Swapping side chains on a nanobody against a MarR family regulator

The nanobody covers a mostly helical surface of its target, a MarR family transcriptional regulator from Natronoarchaeaceae, where nonpolar side chains lie among acidic and basic ones. All structures here are computed models, and all binding outcomes are predictions drawn from them, not measurements.

Target sequence: MQDDRIALGLDLLRSLEHDELSVADAVDRLETVSTHPAVTREILDTAEKRGIIERKDGIIRPKHSEFVSYESQVVQKDGEFECQRCGAGLSTGHFIKYDAGELGPFGSSCIRKVTGRD

Starting binder: QVQLQESGGGLVQAGGSLRLSCAASGTTISDYPLGWYRQAPGKEREFVATIGLRGSAYYADSVKGRFTISRDNAKNTVYLQMNSLKPEDTAVYYCAVDDFSRPSDDEGYRYWGQGTQVTVSS

This is the structural model for those sequences.
């Protein structure tokens, strides 16, 4: 479990559009980066230390507004994919390009959930 | 107050199978990743398996292909199916729930069950 996954998780948290979300919902999104709980914990701890999030009473409040630009940061690829969040079969995958790397593929509804765009 | 209660341990011959259960109360497990850990006599507690909110599983190399973690959110229970058991699997098995609302240096970040003994005879 390496710095790449930590950095990717931090990028995901910097880009969240939620005003706030439960810790469970934050973990749900971070599971698209890694399902290893030690990695998830390190991402959340590091994000809190760096002021990327605030964590209080089971609520996560993102403190950055580096939102994903769907026009410039989301790449669609045709093919046969399984959604990184829900496991559903996809004929088109959406990939998010963060500074630390690429995350995906996602279906259209799951990419909205991961980024916090209803 | 989160409480975890393991069951299903026992004595089994090598090559046999056991299914462990962990019933949770005081929390809804659907909101948390869940894990199994084990501790053999004279050894430190070691990771066995985890399962995420949507059922993605991760395993220690020593148990891959033999153990399967699963969860039943309706019963608030996590399971560990253990097949092809070896004497090296002998340990007390614990289930655990991490409180991700707490940083990792907080002693209360993880809740443990009481443990259930698994003994594999040759």
């Amino acid at each position: 479990m390496q710095d790449d996954r930590i950095a990717l998780g931090l990028d995901l948290l910097r880009s969240l559009e939620h005003d706030e979300l439960s810790v469970a919902d934050a973990v749900d999104r971070l599971e698209t980066v890694s399902t290893h709980p030690a990695v998830t914990r390190e991402i959340l701890d590091t994000a809190e230390k760096r002021g990327i999030i605030e964590r209080k009473d089971g609520i996560i409040r993102p403190k950055h507004s580096e939102f994903v630009s769907y026009e410039s940061q989301v790449v669609q690829k045709d093919g046969e994919f399984e959604c990184q969040r829900c496991g559903a079969g996809l004929s088109t995958g959406h990939f998010i390009k963060y500074d630390a790397g690429e995350l995906g593929p996602f279906g259209s509804s799951c990419i909205r959930k991961v980024t916090g765009r209803d | 107050q989160v409480q975890l209660q393991e069951s299903g341990g026992g004595l089994v011959q090598a090559g046999g199978s056991l299914r462990l259960s962990c019933a949770a109360s005081g929390t809804t497990i659907s909101d948390y990743p869940l894990g199994w850990y084990r501790q053999a006599p004279g050894k430190e507690r070691e990771f066995v398996a985890t399962i995420g909110l949507r059922g993605s599983a991760y395993y220690a190399d020593s148990v891959k292909g033999r153990f399967t973690i699963s969860r039943d959110n309706a019963k608030n229970t996590v399971y560990l199916q253990m097949n092809s058991l070896k004497p090296e699997d002998t340990a007390v098995y614990y289930c655990a729930v991490d409180d991700f609302s707490r940083p990792s240096d907080d002693e209360g970040y993880r809740y443990w069950g009481q443990g259930t003994q698994v003994t594999v005879s040759s």

Numbering is sequential along each chain, not by an antibody scheme. Swaps are always in the binder, and each variant is compared with the reference, the best design so far.

Problem: Binder F100 in CDR3 rests against target V27, P37, T40, R41 and L44, while binder R102 has a backbone hydrogen bond to R41. True or false: F to Q at position 100 with R to N at position 102 weakens binding.

Solution: False; predicted binding is about the same, and the reference stays. The binder docks differently, with Q100 hydrogen-bonding to target R29 and R85, so this says little about glutamine at the original site.

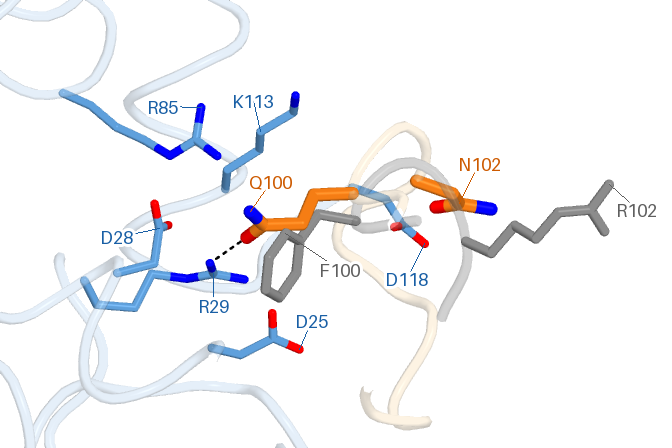
F to Q at position 100 and R to N at position 102 (old gray, new orange) near target R29, R85, K113 and D118 (blue), with the old binder laid onto the new pose. Dashes in these pictures mark polar contacts in a single prediction; the text follows the consensus of the predictions, so the two can differ.

Problem: Binder Y58 in CDR2 touches target H36, and binder Y109 in CDR3 touches target R41. What happens to binding with Y to N at position 58 and Y to L at position 109?

Solution: It is predicted to rise, and this variant becomes the reference. N58 keeps H36 and adds hydrogen bonds to target T35, while L109 bonds to R41 through its backbone. A small amide may suit this polar loop, though neither swap is isolated.

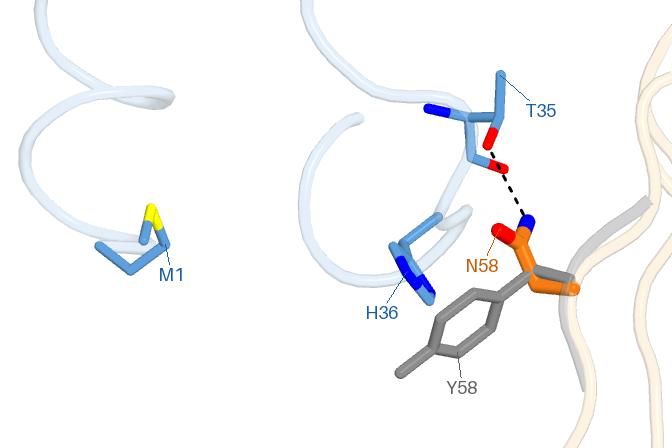
Y to N at position 58, with target T35 and H36.

Problem: Binder S104 in CDR3 touches target R41 and hydrogen-bonds to D45 through side chain and backbone. Does S to T at position 104 strengthen, weaken or preserve binding?

Solution: It preserves it, by this prediction, and the reference stays. T104 loses the backbone bond but keeps the other contacts, probably because it retains a hydroxyl.

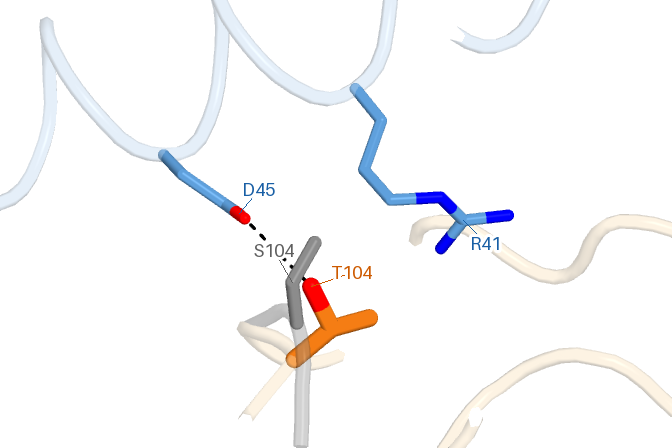
S to T at position 104, with target R41 and D45.

Problem: Binder N58 bonds to target T35, and binder F100 covers the patch around target V27 and L44. Is N to Q at position 58 with F to L at position 100 likely to hurt?

Solution: Yes, predicted binding falls sharply. The binder cannot be placed reliably, so contacts offer no explanation.

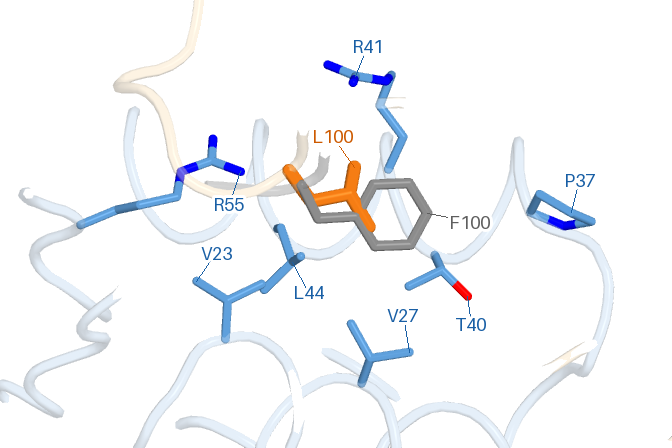
F to L at position 100, with target V27, P37, T40, R41 and L44.

Problem: In CDR2, binder G52 grazes target E31, and binder L53 lies against target V27, D28 and E31. True or false: G to V at position 52 with L to I at position 53 weakens binding.

Solution: True, and by a large predicted margin. No dependable arrangement emerges. Two adjacent beta-branched residues might strain the loop, but that is conjecture.

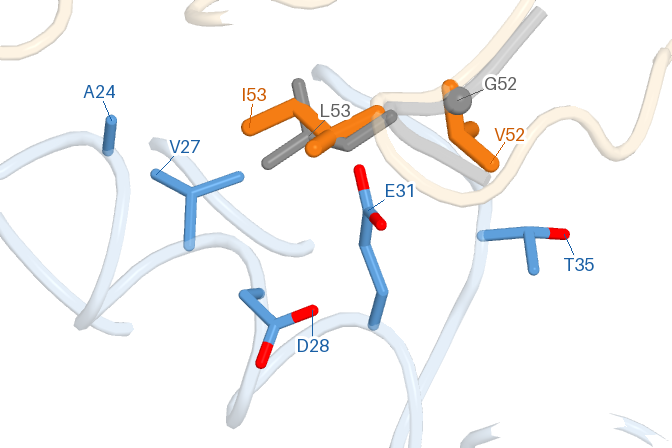
G to V at position 52 and L to I at position 53, with target V27, D28 and E31.

Problem: Binder R54 in CDR2 forms a salt bridge with target D28 and touches R85; binder L109 has its backbone bond to target R41. What happens with R to I at position 54 and L to H at position 109?

Solution: Binding is expected to drop. H109 adds packing against R41, but I54 keeps only R85, and binder L53 loses its packing against D28 and E31. The missing charge pair is a plausible cause.

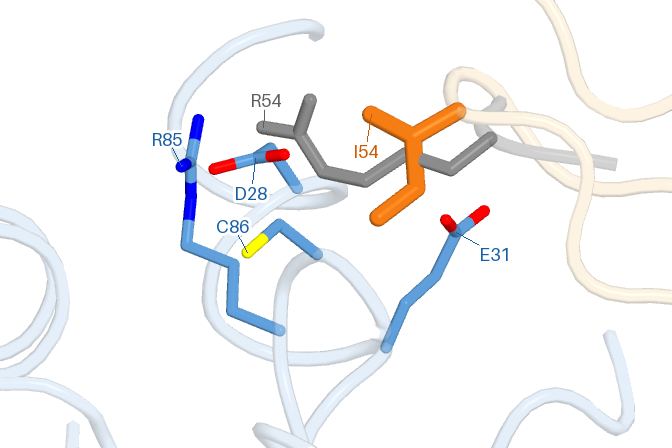
R to I at position 54, with target D28, E31 and R85.

Problem: Binder F100 spans its helical patch, while binder S101 skims target V23, R55 and G58. What is your estimate for F to L at position 100 with S to K at position 101?

Solution: Predicted binding weakens. K101 meets target G58, but L100 loses target V27, P37 and T40, suggesting that leucine cannot cover what the ring does.

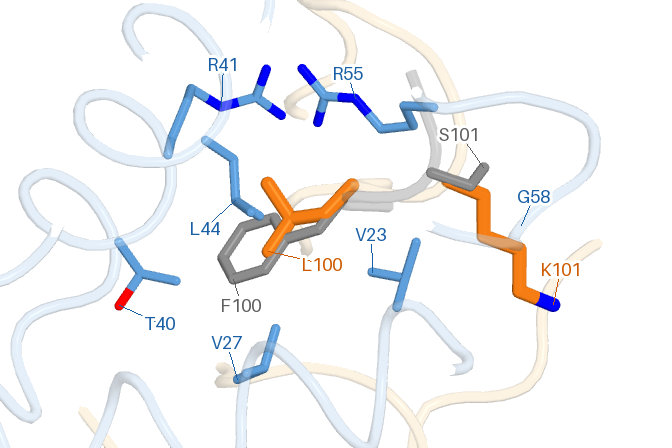
F to L at position 100 and S to K at position 101, with target R41, L44, R55 and G58.

Problem: Binder D98 in CDR3 forms a salt bridge with target R41. Is D to E at position 98 likely to hurt?

Solution: No, it is predicted to help, and the swap enters the reference. E98 reaches target P37, which binder P33 releases. The salt bridge is absent from this model, so the gain may come from the longer reach.

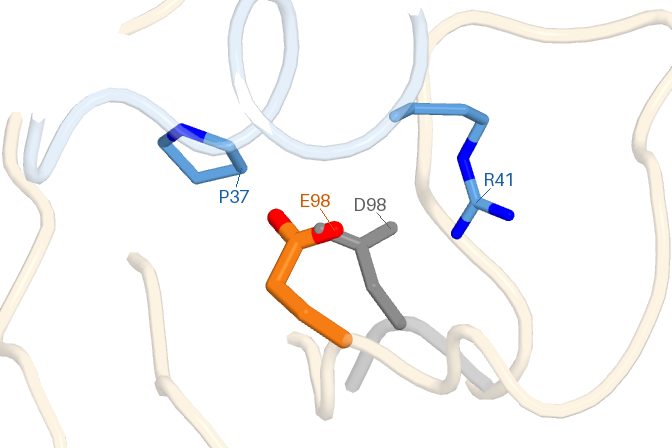
D to E at position 98, with target P37 and R41.

Problem: Binder N58 bonds to the side chain and backbone of target T35, and binder F100 fills its usual patch. True or false: N to H at position 58 with F to L at position 100 weakens binding.

Solution: True; predicted binding is far weaker. H58 touches target T35 and H36 but loses the bond to the T35 backbone, and L100 loses target P37 and L44. Either loss could contribute.

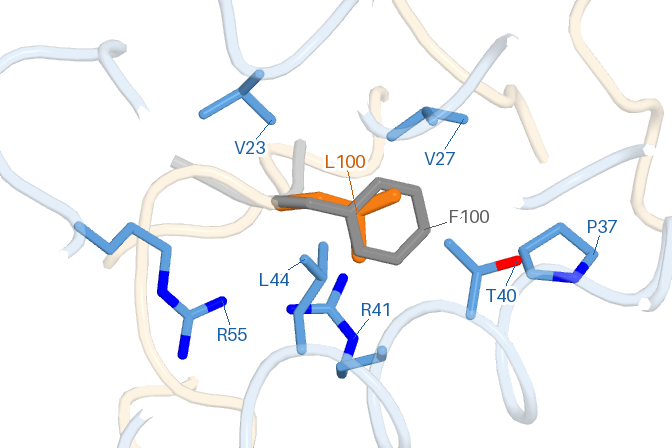
F to L at position 100, with target V27, P37, T40, R41 and L44.

Problem: Binder S56 in CDR2 touches target T35, and binder L109 now only brushes target R41. What happens with S to G at position 56 and L to Y at position 109?

Solution: Predicted binding goes up, and both swaps join the reference. G56 hardly meets T35, while the restored Y109 lies against R41 and makes a backbone bond to it. Aromatic rings pair well with arginine, although glycine's flexibility could also matter.

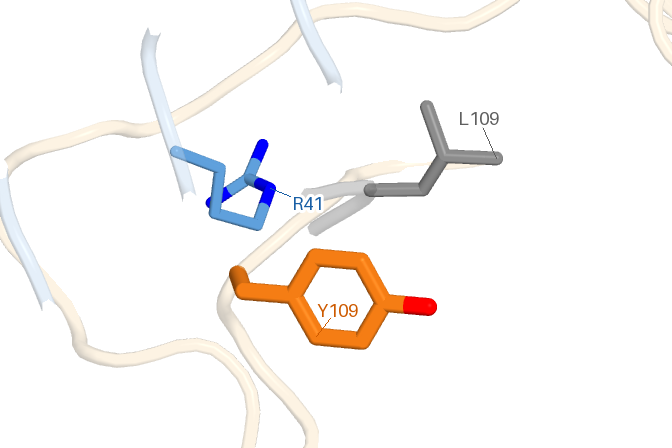
L to Y at position 109, with target R41 and the old binder laid onto the new pose.

Problem: Binder L53 leans on target V27, D28 and E31. Does L to G at position 53 strengthen, weaken or preserve binding?

Solution: It weakens it greatly, by this prediction. G53 keeps only a backbone bond to E31, and binder N58 loses its bonds to target T35. Leucine's bulk seems to seat the whole loop.

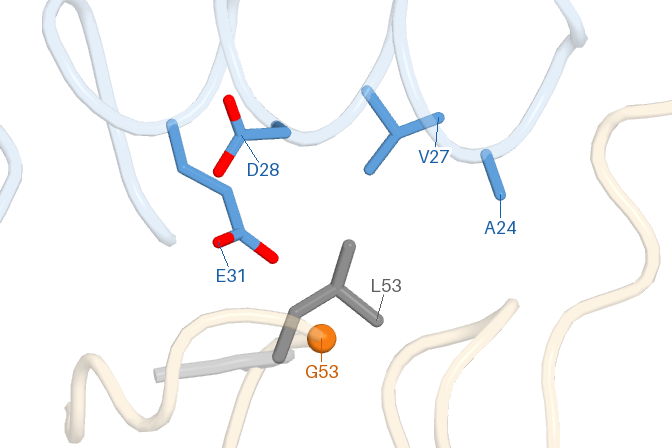
L to G at position 53, with target V27, D28 and E31.

Problem: Binder E98 touches target P37 and now also forms a salt bridge with R41; binder F100 contacts both within its patch. Would E to D at position 98 with F to L at position 100 hurt?

Solution: Yes, it is expected to. D98 keeps the bridge, but both new residues miss P37, and L100 also misses target L44. Shorter reach is the likely problem.

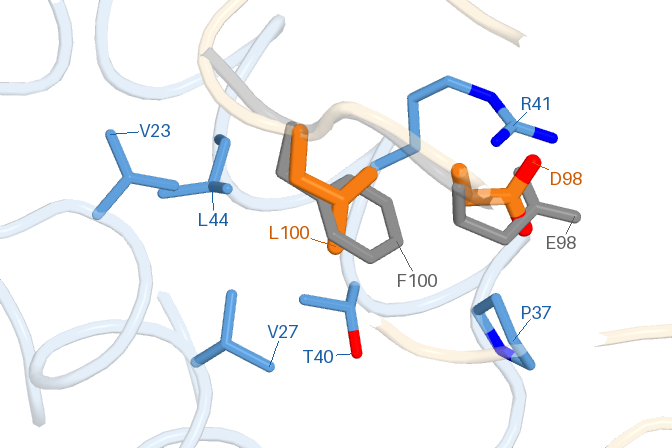
E to D at position 98 and F to L at position 100, with target P37, R41 and L44.

Problem: Binder R54 pairs with target D28 but sits near the positive target R85. True or false: R to D at position 54 weakens binding.

Solution: True, with a steep predicted loss. D54 scarcely reaches R85, and the salt bridge disappears, as do binder N58's bonds to target T35. The acidic target residues D28 and E31 probably repel aspartate.

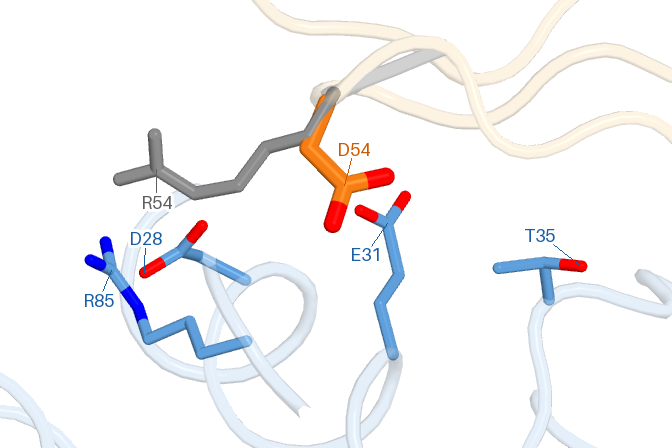
R to D at position 54, with target D28, E31 and R85.

Problem: Binder N58 bonds to target T35, and binder E98 pairs with target R41. What happens with N to L at position 58 and E to R at position 98?

Solution: Predicted binding plunges, and the model finds no trustworthy placement. Chemistry suggests two reasons: leucine's side chain cannot hydrogen-bond, and arginine would repel R41.

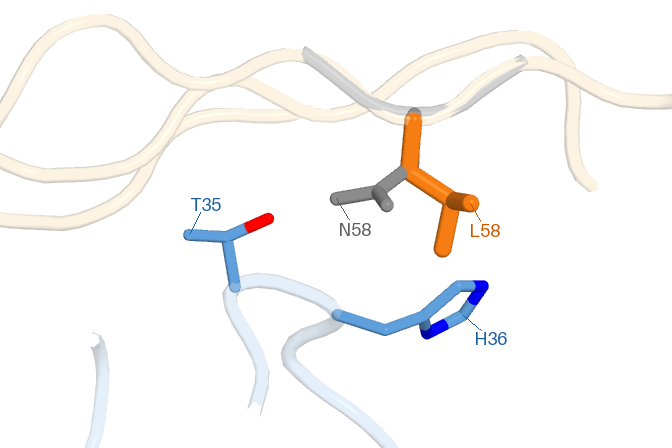
N to L at position 58, with target T35 and H36 and the variant laid onto the earlier design's pose.

Problem: Binder T50 in CDR2 touches target P37. What is your estimate for T to W at position 50?

Solution: Computed binding weakens. W50 still touches P37, but binder N58 loses its bonds to target T35, perhaps because the large ring crowds it.

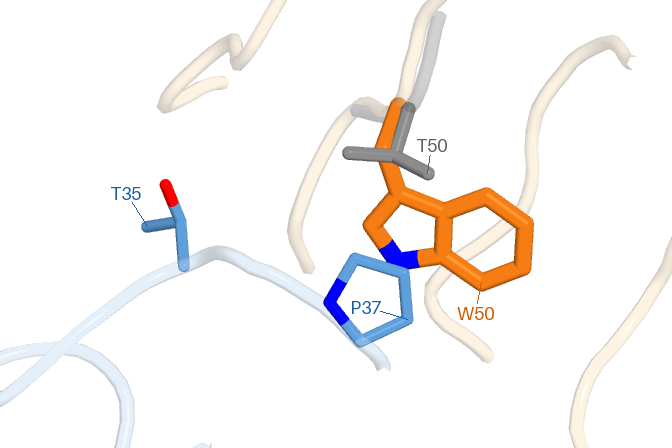
T to W at position 50, with target T35 and P37.

Problem: Binder L53 contacts target V27, D28 and E31. Is L to H at position 53 likely to hurt?

Solution: Yes, severely, according to the prediction. H53 retains D28 and the backbone bond to E31 but no longer packs against V27 or E31. A polar ring appears to replace leucine poorly.

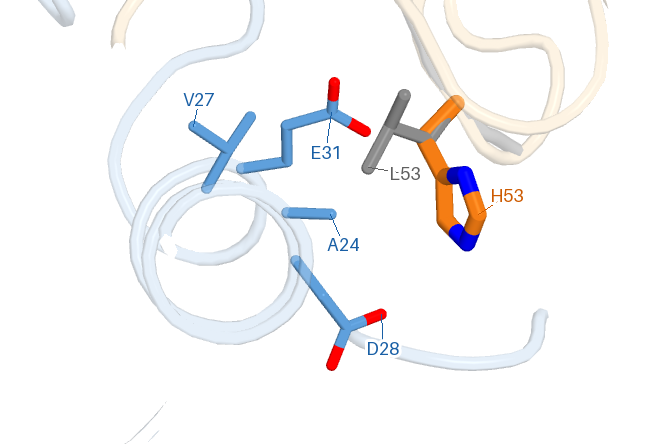
L to H at position 53, with target V27, D28 and E31.

The best design overall carries S to G at position 56, Y to N at position 58 and D to E at position 98, with Y109 restored. It is predicted to bind far better than the start, with moderate confidence in the modelled interface.

Final binder: QVQLQESGGGLVQAGGSLRLSCAASGTTISDYPLGWYRQAPGKEREFVATIGLRGGANYADSVKGRFTISRDNAKNTVYLQMNSLKPEDTAVYYCAVEDFSRPSDDEGYRYWGQGTQVTVSS

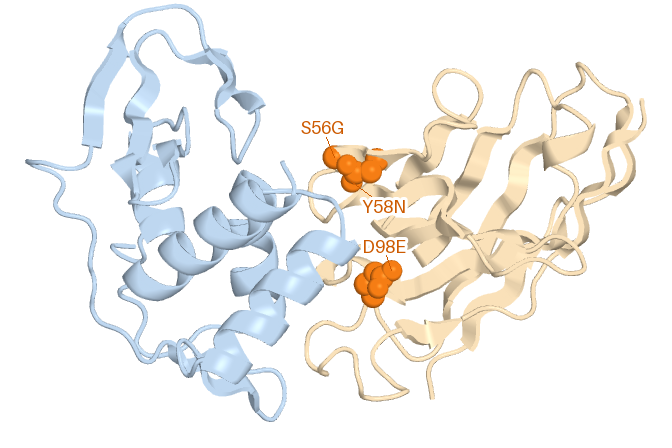
The whole final complex, with the target pale blue, the binder pale orange and side chains that differ from the start as orange spheres.

In the binder's CDR2, the predictions favor nonpolar leucine at 53 against target V27, positive arginine at 54 against target D28, and asparagine at 58 bonding to target T35, alongside small residues at 50 and 56. In CDR3, they favor the longer acid at 98 for target P37 and R41, phenylalanine at 100 across the helical patch, and tyrosine at 109 beside R41. Serine or threonine at 104 suits target D45.

They disfavor glycine or histidine at 53, an acid at 54 and tryptophan at 50. Every variant with leucine at 100 also loses predicted binding, but the evidence at 56, 58, 100 and 109 comes only from paired swaps and is less certain.